Nanobody variants against the sugar diacid utilization regulator SdaR

The starting design was a 120-residue nanobody that sat across a mostly helical surface of SdaR, the sugar diacid utilization regulator of Enterobacterales. Every structure and every statement about binding here comes from computation, not from experiment.

Target sequence: MIEVGSKVQPQRQIYYFREMAMLCLFRVLEDSYMVNFFINNVRQLLEHDSGEVLLDTLSSFIANNAEPGKTSLLLGIHRNTLTYRLQQIKKHIQLDPMVFTDLTQLAVSVHCYRRLNPRQSEWIDSLS

Starting nanobody: EVQLVESGGGLVQPGGSLRLSCAASGFFIGFRLTSWVRQAPGKGLEWIGYIDVFDRTKYNPSLKSLVTISRDNSKNTLYLQMNSLRAEDTATYYCATIMRDDYDRPRVYWGQGTTVTVSS

In silico complex, binder last:
Amino acid sequence: MIEVGSKVQPQRQIYYFREMAMLCLFRVLEDSYMVNFFINNVRQLLEHDSGEVLLDTLSSFIANNAEPGKTSLLLGIHRNTLTYRLQQIKKHIQLDPMVFTDLTQLAVSVHCYRRLNPRQSEWIDSLS
Amino acid sequence: EVQLVESGGGLVQPGGSLRLSCAASGFFIGFRLTSWVRQAPGKGLEWIGYIDVFDRTKYNPSLKSLVTISRDNSKNTLYLQMNSLRAEDTATYYCATIMRDDYDRPRVYWGQGTTVTVSS
Repeated sequence: MIEVGSKVQPQRQIYYFREMAMLCLFRVLEDSYMVNFFINNVRQLLEHDSGEVLLDTLSSFIANNAEPGKTSLLLGIHRNTLTYRLQQIKKHIQLDPMVFTDLTQLAVSVHCYRRLNPRQSEWIDSLS
Repeated sequence: EVQLVESGGGLVQPGGSLRLSCAASGFFIGFRLTSWVRQAPGKGLEWIGYIDVFDRTKYNPSLKSLVTISRDNSKNTLYLQMNSLRAEDTATYYCATIMRDDYDRPRVYWGQGTTVTVSS
């Protein structure tokens, strides 16, 4: 009886360790010169006039498992607009969000940037 | 340990100029968004602006023409240049940054502040 309840608990510790692995990666990157390599991808995007919109679009695309239909719906834009923005991201950074290995690099880049550059709203709320 | 130390405050006449410094230790200022914030006596906190990891600045619109934020990465120091100072600019001026603790929770690091008094 009690034996069944205890056997369920080991999987929770495995899930906790898996969640920690990505945090460890980002913390290591933040404390090294190598973080510049990743955040430079965001810098290139933000040099464009619409760079903030493209960054938000890329962030949403990553957060929605790179699913164009879900992403365009949640952003409140037409699918063609999403396709255009992803093409502009590719043009500016030379990494294609539709190619898995490129998107992996972009995901690391976006996470590092957001951790080092909190948005103004997050910054102001932290100061209150 | 992470520390921010402001300096350069003091008494200045209206219309004058002043440059504040914020010396950082325990982290590299070039890899962090760092902000200037002020608090006038009896008032709440007012953000002034920030400089990001790409040396891009953003300012509170009400202060934009009066202030300039810069950074010297070789000295690990942030600067606030203030011009055309008025009595309402009398405040304690702080620099601040956000870093994550071991549990990925945001933590704000503040300096102790430097006081600027604008008085005729």

Residues are numbered sequentially along each chain, not by an antibody scheme. The nanobody's CDR1 lay against target Tyr33, Asn36 and the stretch from Leu116 to Pro118, where a helix gives way to a loop. CDR2 met a helical face bearing Ile39, Arg43 and Tyr113, while CDR3 brought two aspartates up to target Arg27 and Arg115. The framework took part too, with Val37 and Trp110 resting on target Leu127.

Trial 1 changed binder leucine 33 to aspartate in CDR1. The leucine lay against target Asn117 and Pro118, and its backbone hydrogen-bonded to that of Leu116. When it came to this change, predicted binding got worse, and the starting design remained the current lead. The variant could not be placed reliably, but the likely problem was the cost of stripping water from a carboxylate with no positive partner.

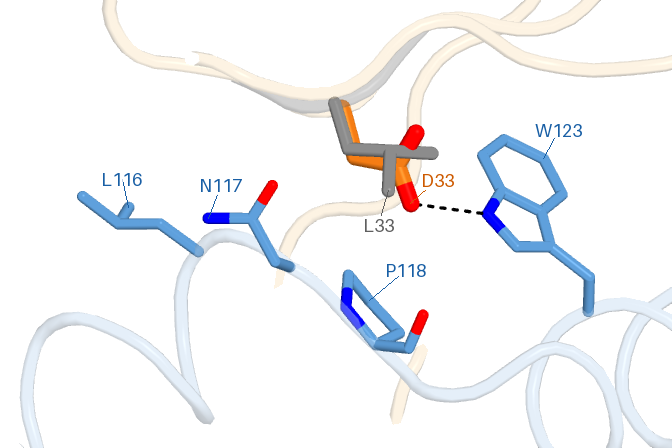
Leucine 33 to aspartate, with the old side chain in gray, the new one in orange, and target Leu116, Asn117, Pro118 and Trp123 in blue. Each close-up shows one of several predicted models, with close polar atoms joined by dashes; the discussion ignores those that don't recur across predictions.

Trial 2 changed phenylalanine 54 to tyrosine in CDR2, where the ring touched target Ile39, Val42, Arg43 and Tyr113. Against the target, the variant was predicted to perform worse than the current lead. No dependable pose emerged. Tyrosine adds only a hydroxyl, so this largely nonpolar patch probably objected to the extra length, the polarity or both.

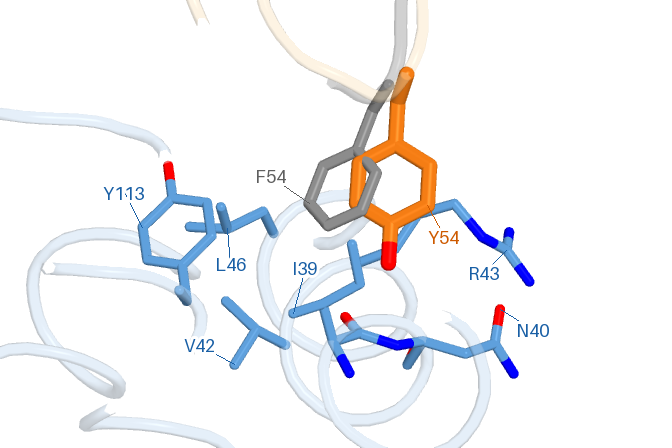
Phenylalanine 54 to tyrosine, laid onto the earlier design's pose, with target Ile39, Val42, Arg43 and Tyr113.

Trial 3 changed phenylalanine 54 to valine, taking the ring away from those same helical residues. In the model, this variant did better than the current lead, and it took over. Valine kept target Arg43 and Tyr113 but let go of Ile39 and Val42. The backbone of binder Val53 gained a hydrogen bond to Arg43, and binder Asp104 gained a salt bridge to target Arg27, although binder Leu33 lost its contacts with Leu116, Asn117 and Pro118. A smaller hydrophobic side chain may have let the nanobody settle more favorably overall.

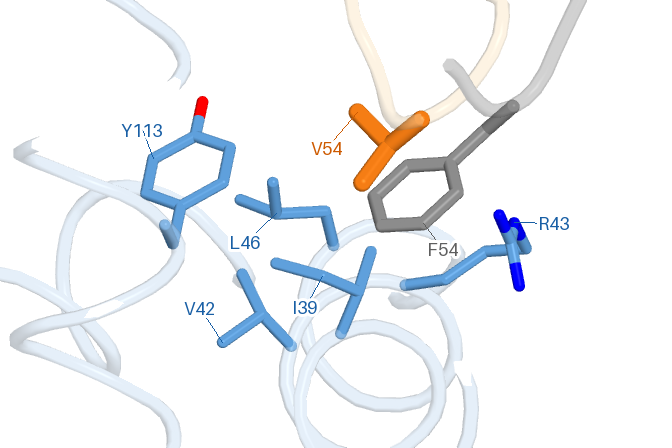
Phenylalanine 54 to valine, beside target Ile39, Val42, Arg43, Leu46 and Tyr113.

Trial 4 changed aspartate 104 to leucine in CDR3. The aspartate touched target Leu23 and formed salt bridges with Arg27 and Arg115. Introducing leucine brought a steep decline in predicted binding, and the change was dropped. The model found no convincing placement. Leucine might have suited Leu23, but it presumably left the two arginines without the negative charge they had shared.

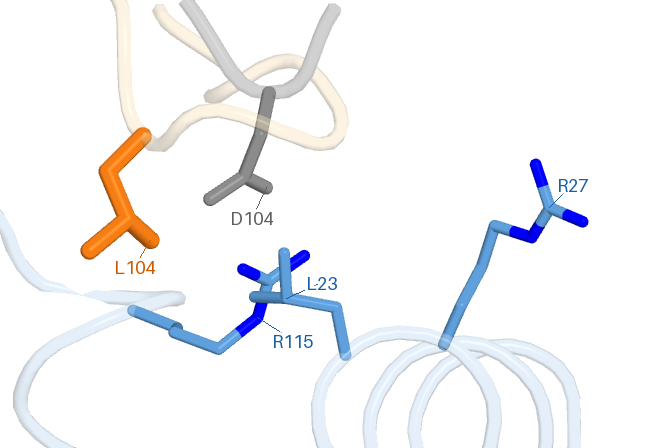
Aspartate 104 to leucine, with target Leu23, Arg27 and Arg115.

Trial 5 changed binder valine 54 to aspartate, where the valine rested on target Arg43 and Tyr113. From the computation, one would expect this variant to bind far more weakly than the current lead. There was no trustworthy pose to inspect. An acid beside an arginine looks attractive on paper, but the site seemed to want nonpolar contact, which an arginine's aliphatic stem can make as well.

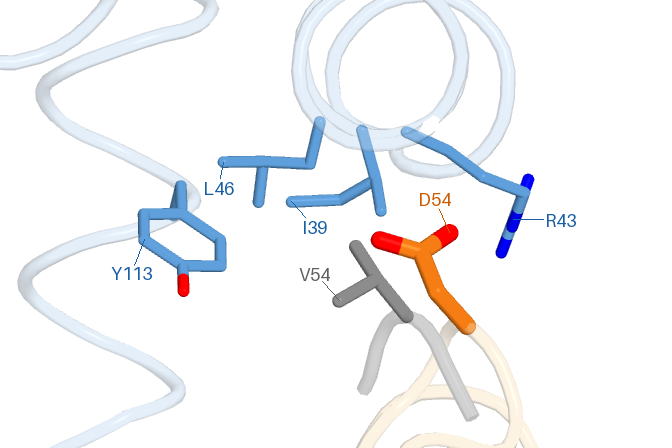
Valine 54 to aspartate, laid onto the earlier design's pose, with target Ile39, Arg43, Leu46 and Tyr113.

Trial 6 changed aspartate 55 to glycine, at a CDR2 position that only grazed target Arg43. If I had to sum up the prediction in a word, it would be neutral, and the current lead stood. Glycine made no lasting contact, while binder Val53 picked up one with target Asn117. The aspartate apparently contributed little in this setting.

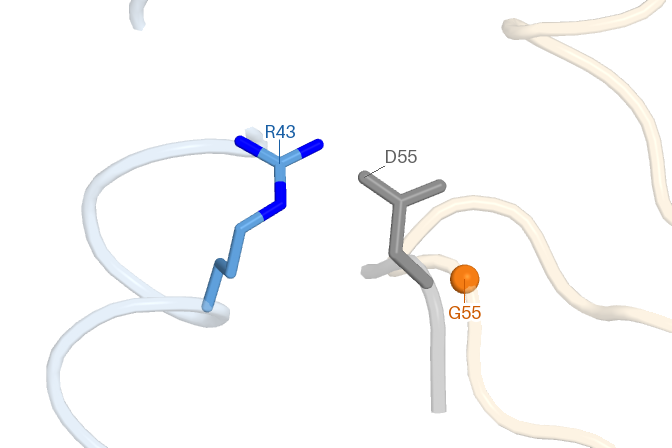
Aspartate 55 to glycine, near target Arg43.

Trial 7 changed arginine 32 to proline in CDR1. In the current lead, this arginine made a salt bridge with target Asp31 and a hydrogen bond to the backbone of Glu30. Now, with proline there, modelled binding got much worse. The pose was too uncertain to read. Proline can make neither interaction and also restricts the backbone, so lost polar contacts and a distorted loop were both plausible causes.

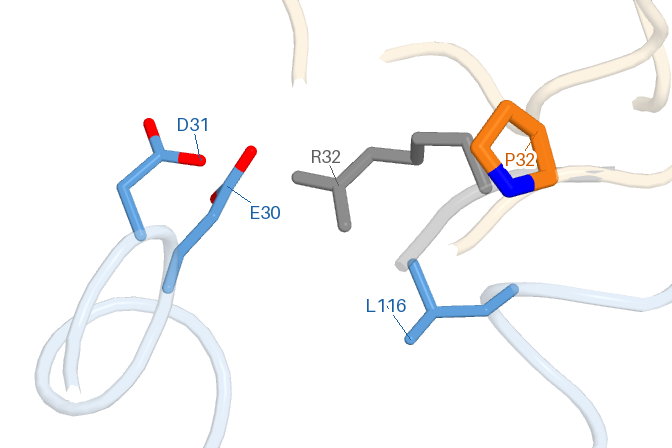
Arginine 32 to proline, with target Glu30, Asp31 and Leu116.

Trial 8 changed binder arginine 32 to tyrosine, again replacing the partner of target Glu30 and Asp31. Against the target, the variant's computed performance fell far below that of the current lead. It too lacked a reliable pose. Tyrosine leaves the backbone free and can donate a hydrogen bond, so the two trials together suggested that the arginine's charge and reach were what mattered.

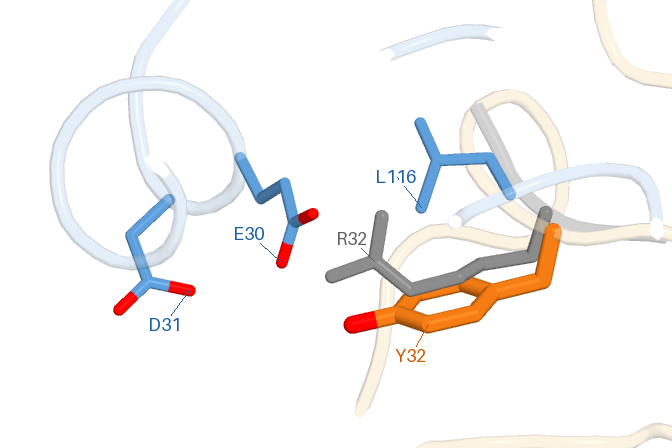
Arginine 32 to tyrosine, with target Glu30, Asp31 and Leu116.

Trial 9 changed proline 106 to leucine, at a CDR3 position with no consistent hold on the target. The variant was predicted to perform far better than the current lead and replaced it, carrying Val54 along. The leucine settled on target Pro118. Binder Leu33 regained Asn117 and Pro118, and binder Val37 picked up target Leu127, while binder Val53 and Ile98 lost target Ile39 and Pro118, respectively. Leucine probably gave the target's proline ring a good hydrophobic partner, and freeing the CDR3 backbone may also have helped.

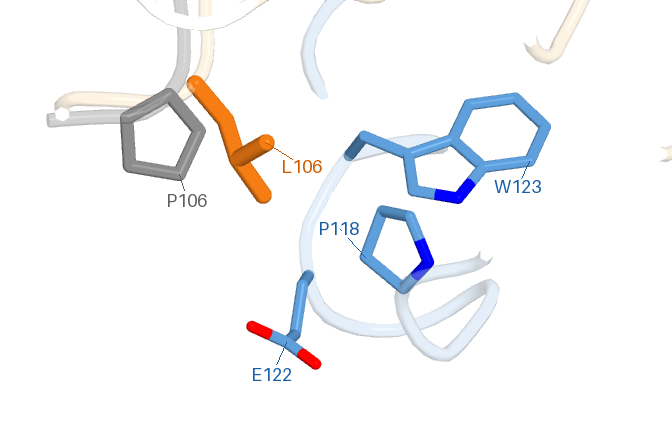
Proline 106 to leucine, beside target Pro118, Glu122 and Trp123.

Trial 10 changed serine 35 to tyrosine in CDR1, where the serine just brushed target Leu127. Putting in tyrosine gave a decline in predicted binding, so serine stayed. The ring did reach target Trp123 and Leu127, and binder Trp47 also gained Leu127. However, binder Leu33 came off Asn117 and Pro118, and binder Val108 came off Leu127. The added bulk seemed to buy its contacts at the expense of better ones.

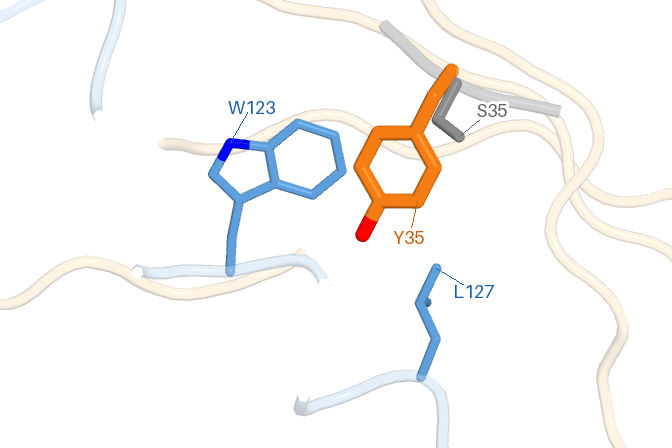
Serine 35 to tyrosine, with target Trp123 and Leu127.

Trial 11 changed threonine 34 to serine, at a CDR1 position without a persistent target contact. One would expect this variant, going by the model, to bind about as tightly as the current lead, and it was not kept. Serine did not engage the target either, and binder Leu33 lost its contact with target Asn117. The missing methyl group probably mattered little to the interface.

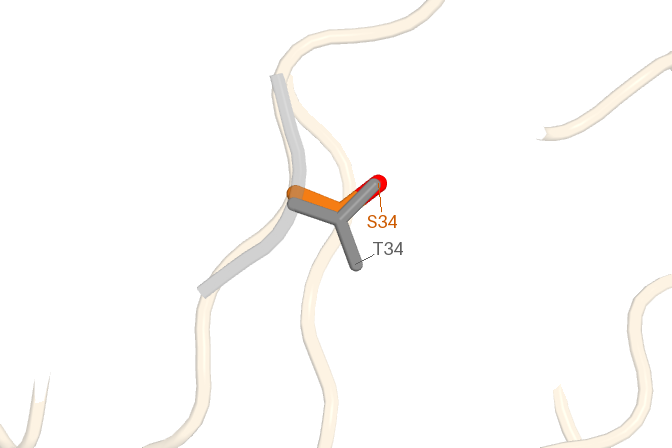
Threonine 34 to serine, with no target residue close enough to be drawn.

Trial 12 changed binder leucine 106 to glutamate, where the leucine lay on target Pro118. Summed up briefly, the prediction was much worse. Glutamate hardly reached Pro118. Binder Ser35 gained target Trp123, but binder Leu33 lost Asn117, Val108 lost Leu127, and Arg100 lost its hydrogen bond to the backbone of target Arg115. A carboxylate is a poor partner for a proline ring, and nearby target Glu122 may have repelled it. Simply being rid of the binder's proline was apparently not enough.

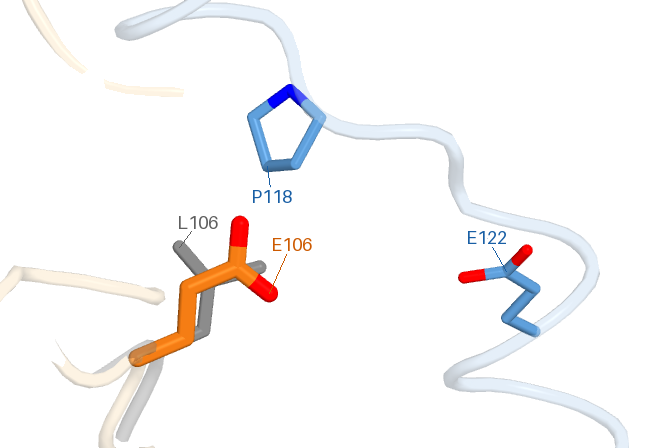
Leucine 106 to glutamate, with target Pro118 and Glu122.

Trial 13 changed binder leucine 33 to glutamate. By now the leucine touched target Asn117, Pro118 and Trp123. As for predicted binding, it got far worse. The pose shifted, leaving glutamate with only Asn117, through packing and a backbone hydrogen bond. Binder Phe31 moved from target Tyr33 and Val35 to Ile39, Arg43 and Asn117, and binder Arg32 lost its salt bridge to target Asp31. As with aspartate earlier, a charge seemed unwelcome against these proline and tryptophan rings.

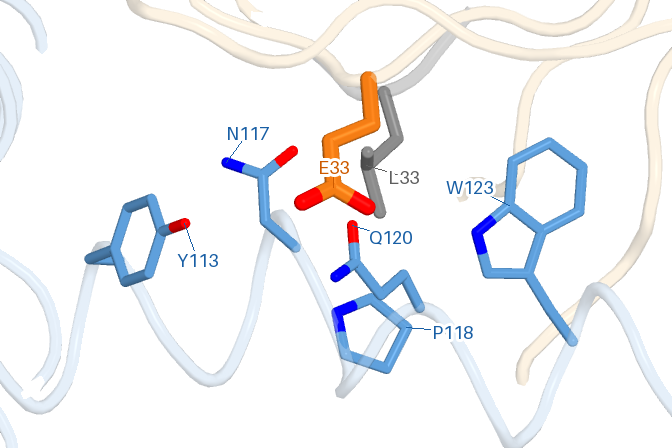
Leucine 33 to glutamate, with the old binder laid onto the new pose, beside target Tyr113, Asn117, Pro118, Gln120 and Trp123.

Trial 14 changed aspartate 102 to asparagine in CDR3. This aspartate had begun in a salt bridge with target Arg27 but now only skimmed it. Against the target, the modelled variant performed on par with the current lead, which stayed in place. Asparagine made glancing contacts with target Met1, Ile2 and Arg27. The charge looked dispensable, perhaps because binder Asp104 already paired with that arginine.

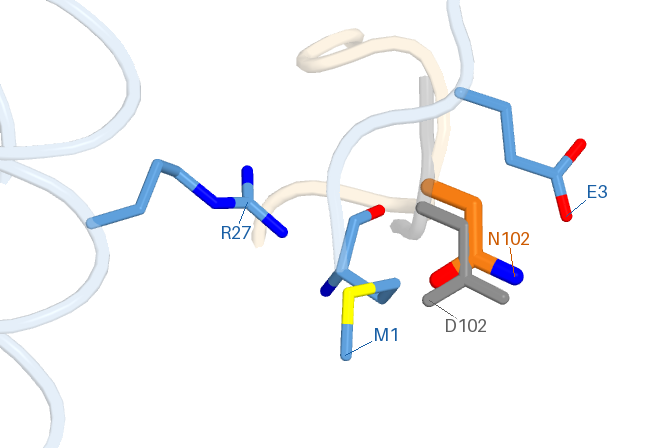
Aspartate 102 to asparagine, with target Met1, Glu3 and Arg27.

Trial 15 changed glycine 30 to glutamine in CDR1, where the glycine had no stable contact with the target. The variant outperformed the current lead in the prediction and succeeded it. Glutamine lay against target Tyr33, with no contacts gained or lost elsewhere. The simplest reading was that a side chain now covered aromatic surface that glycine could not reach.

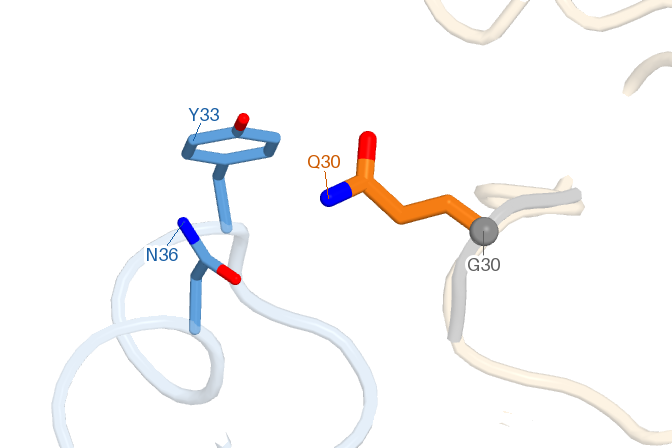
Glycine 30 to glutamine, beside target Tyr33 and Asn36.

Trial 16 changed binder valine 54 to glutamine, with the valine now nestled against target Arg43, Leu46 and Tyr113. Introducing glutamine produced a large drop in predicted binding, and valine was retained. No credible pose came out. Since glutamine is neutral, charge could not explain every loss at this position, and polarity looked like the common thread.

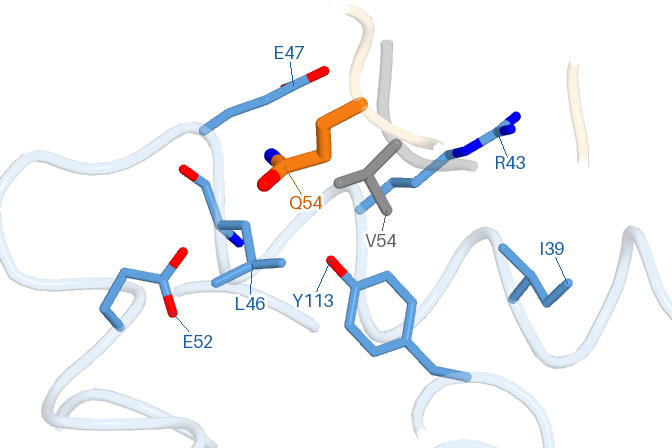
Valine 54 to glutamine, with target Ile39, Arg43, Leu46, Glu47, Glu52 and Tyr113.

The best design overall combined phenylalanine 54 to valine, proline 106 to leucine and glycine 30 to glutamine. It was predicted to bind far better than the start, and its interface was modelled with confidence.

Final nanobody: EVQLVESGGGLVQPGGSLRLSCAASGFFIQFRLTSWVRQAPGKGLEWIGYIDVVDRTKYNPSLKSLVTISRDNSKNTLYLQMNSLRAEDTATYYCATIMRDDYDRLRVYWGQGTTVTVSS

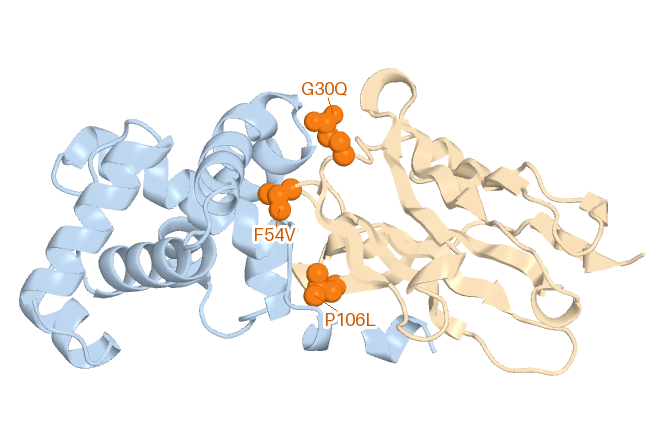
The whole final complex, with the target in pale blue, the binder in pale orange, and the side chains that differ from the start as orange spheres.

For this face of SdaR, the predictions favor well-fitted hydrophobic side chains alongside specific salt bridges. On the binder, that means a compact valine at 54 against target Arg43, Leu46 and Tyr113, and leucines at 33 and 106 around target Pro118. They also favor keeping binder Arg32 for target Glu30 and Asp31, keeping binder Asp104 for target Arg27 and Arg115, and placing glutamine at 30 to reach target Tyr33. Binder positions 34, 55 and 102 each tolerated the one substitution tried. The predictions argue against polar side chains at 54, acids at 33 or 106, a bulky ring at 35, and giving up the charge at 32 or 104.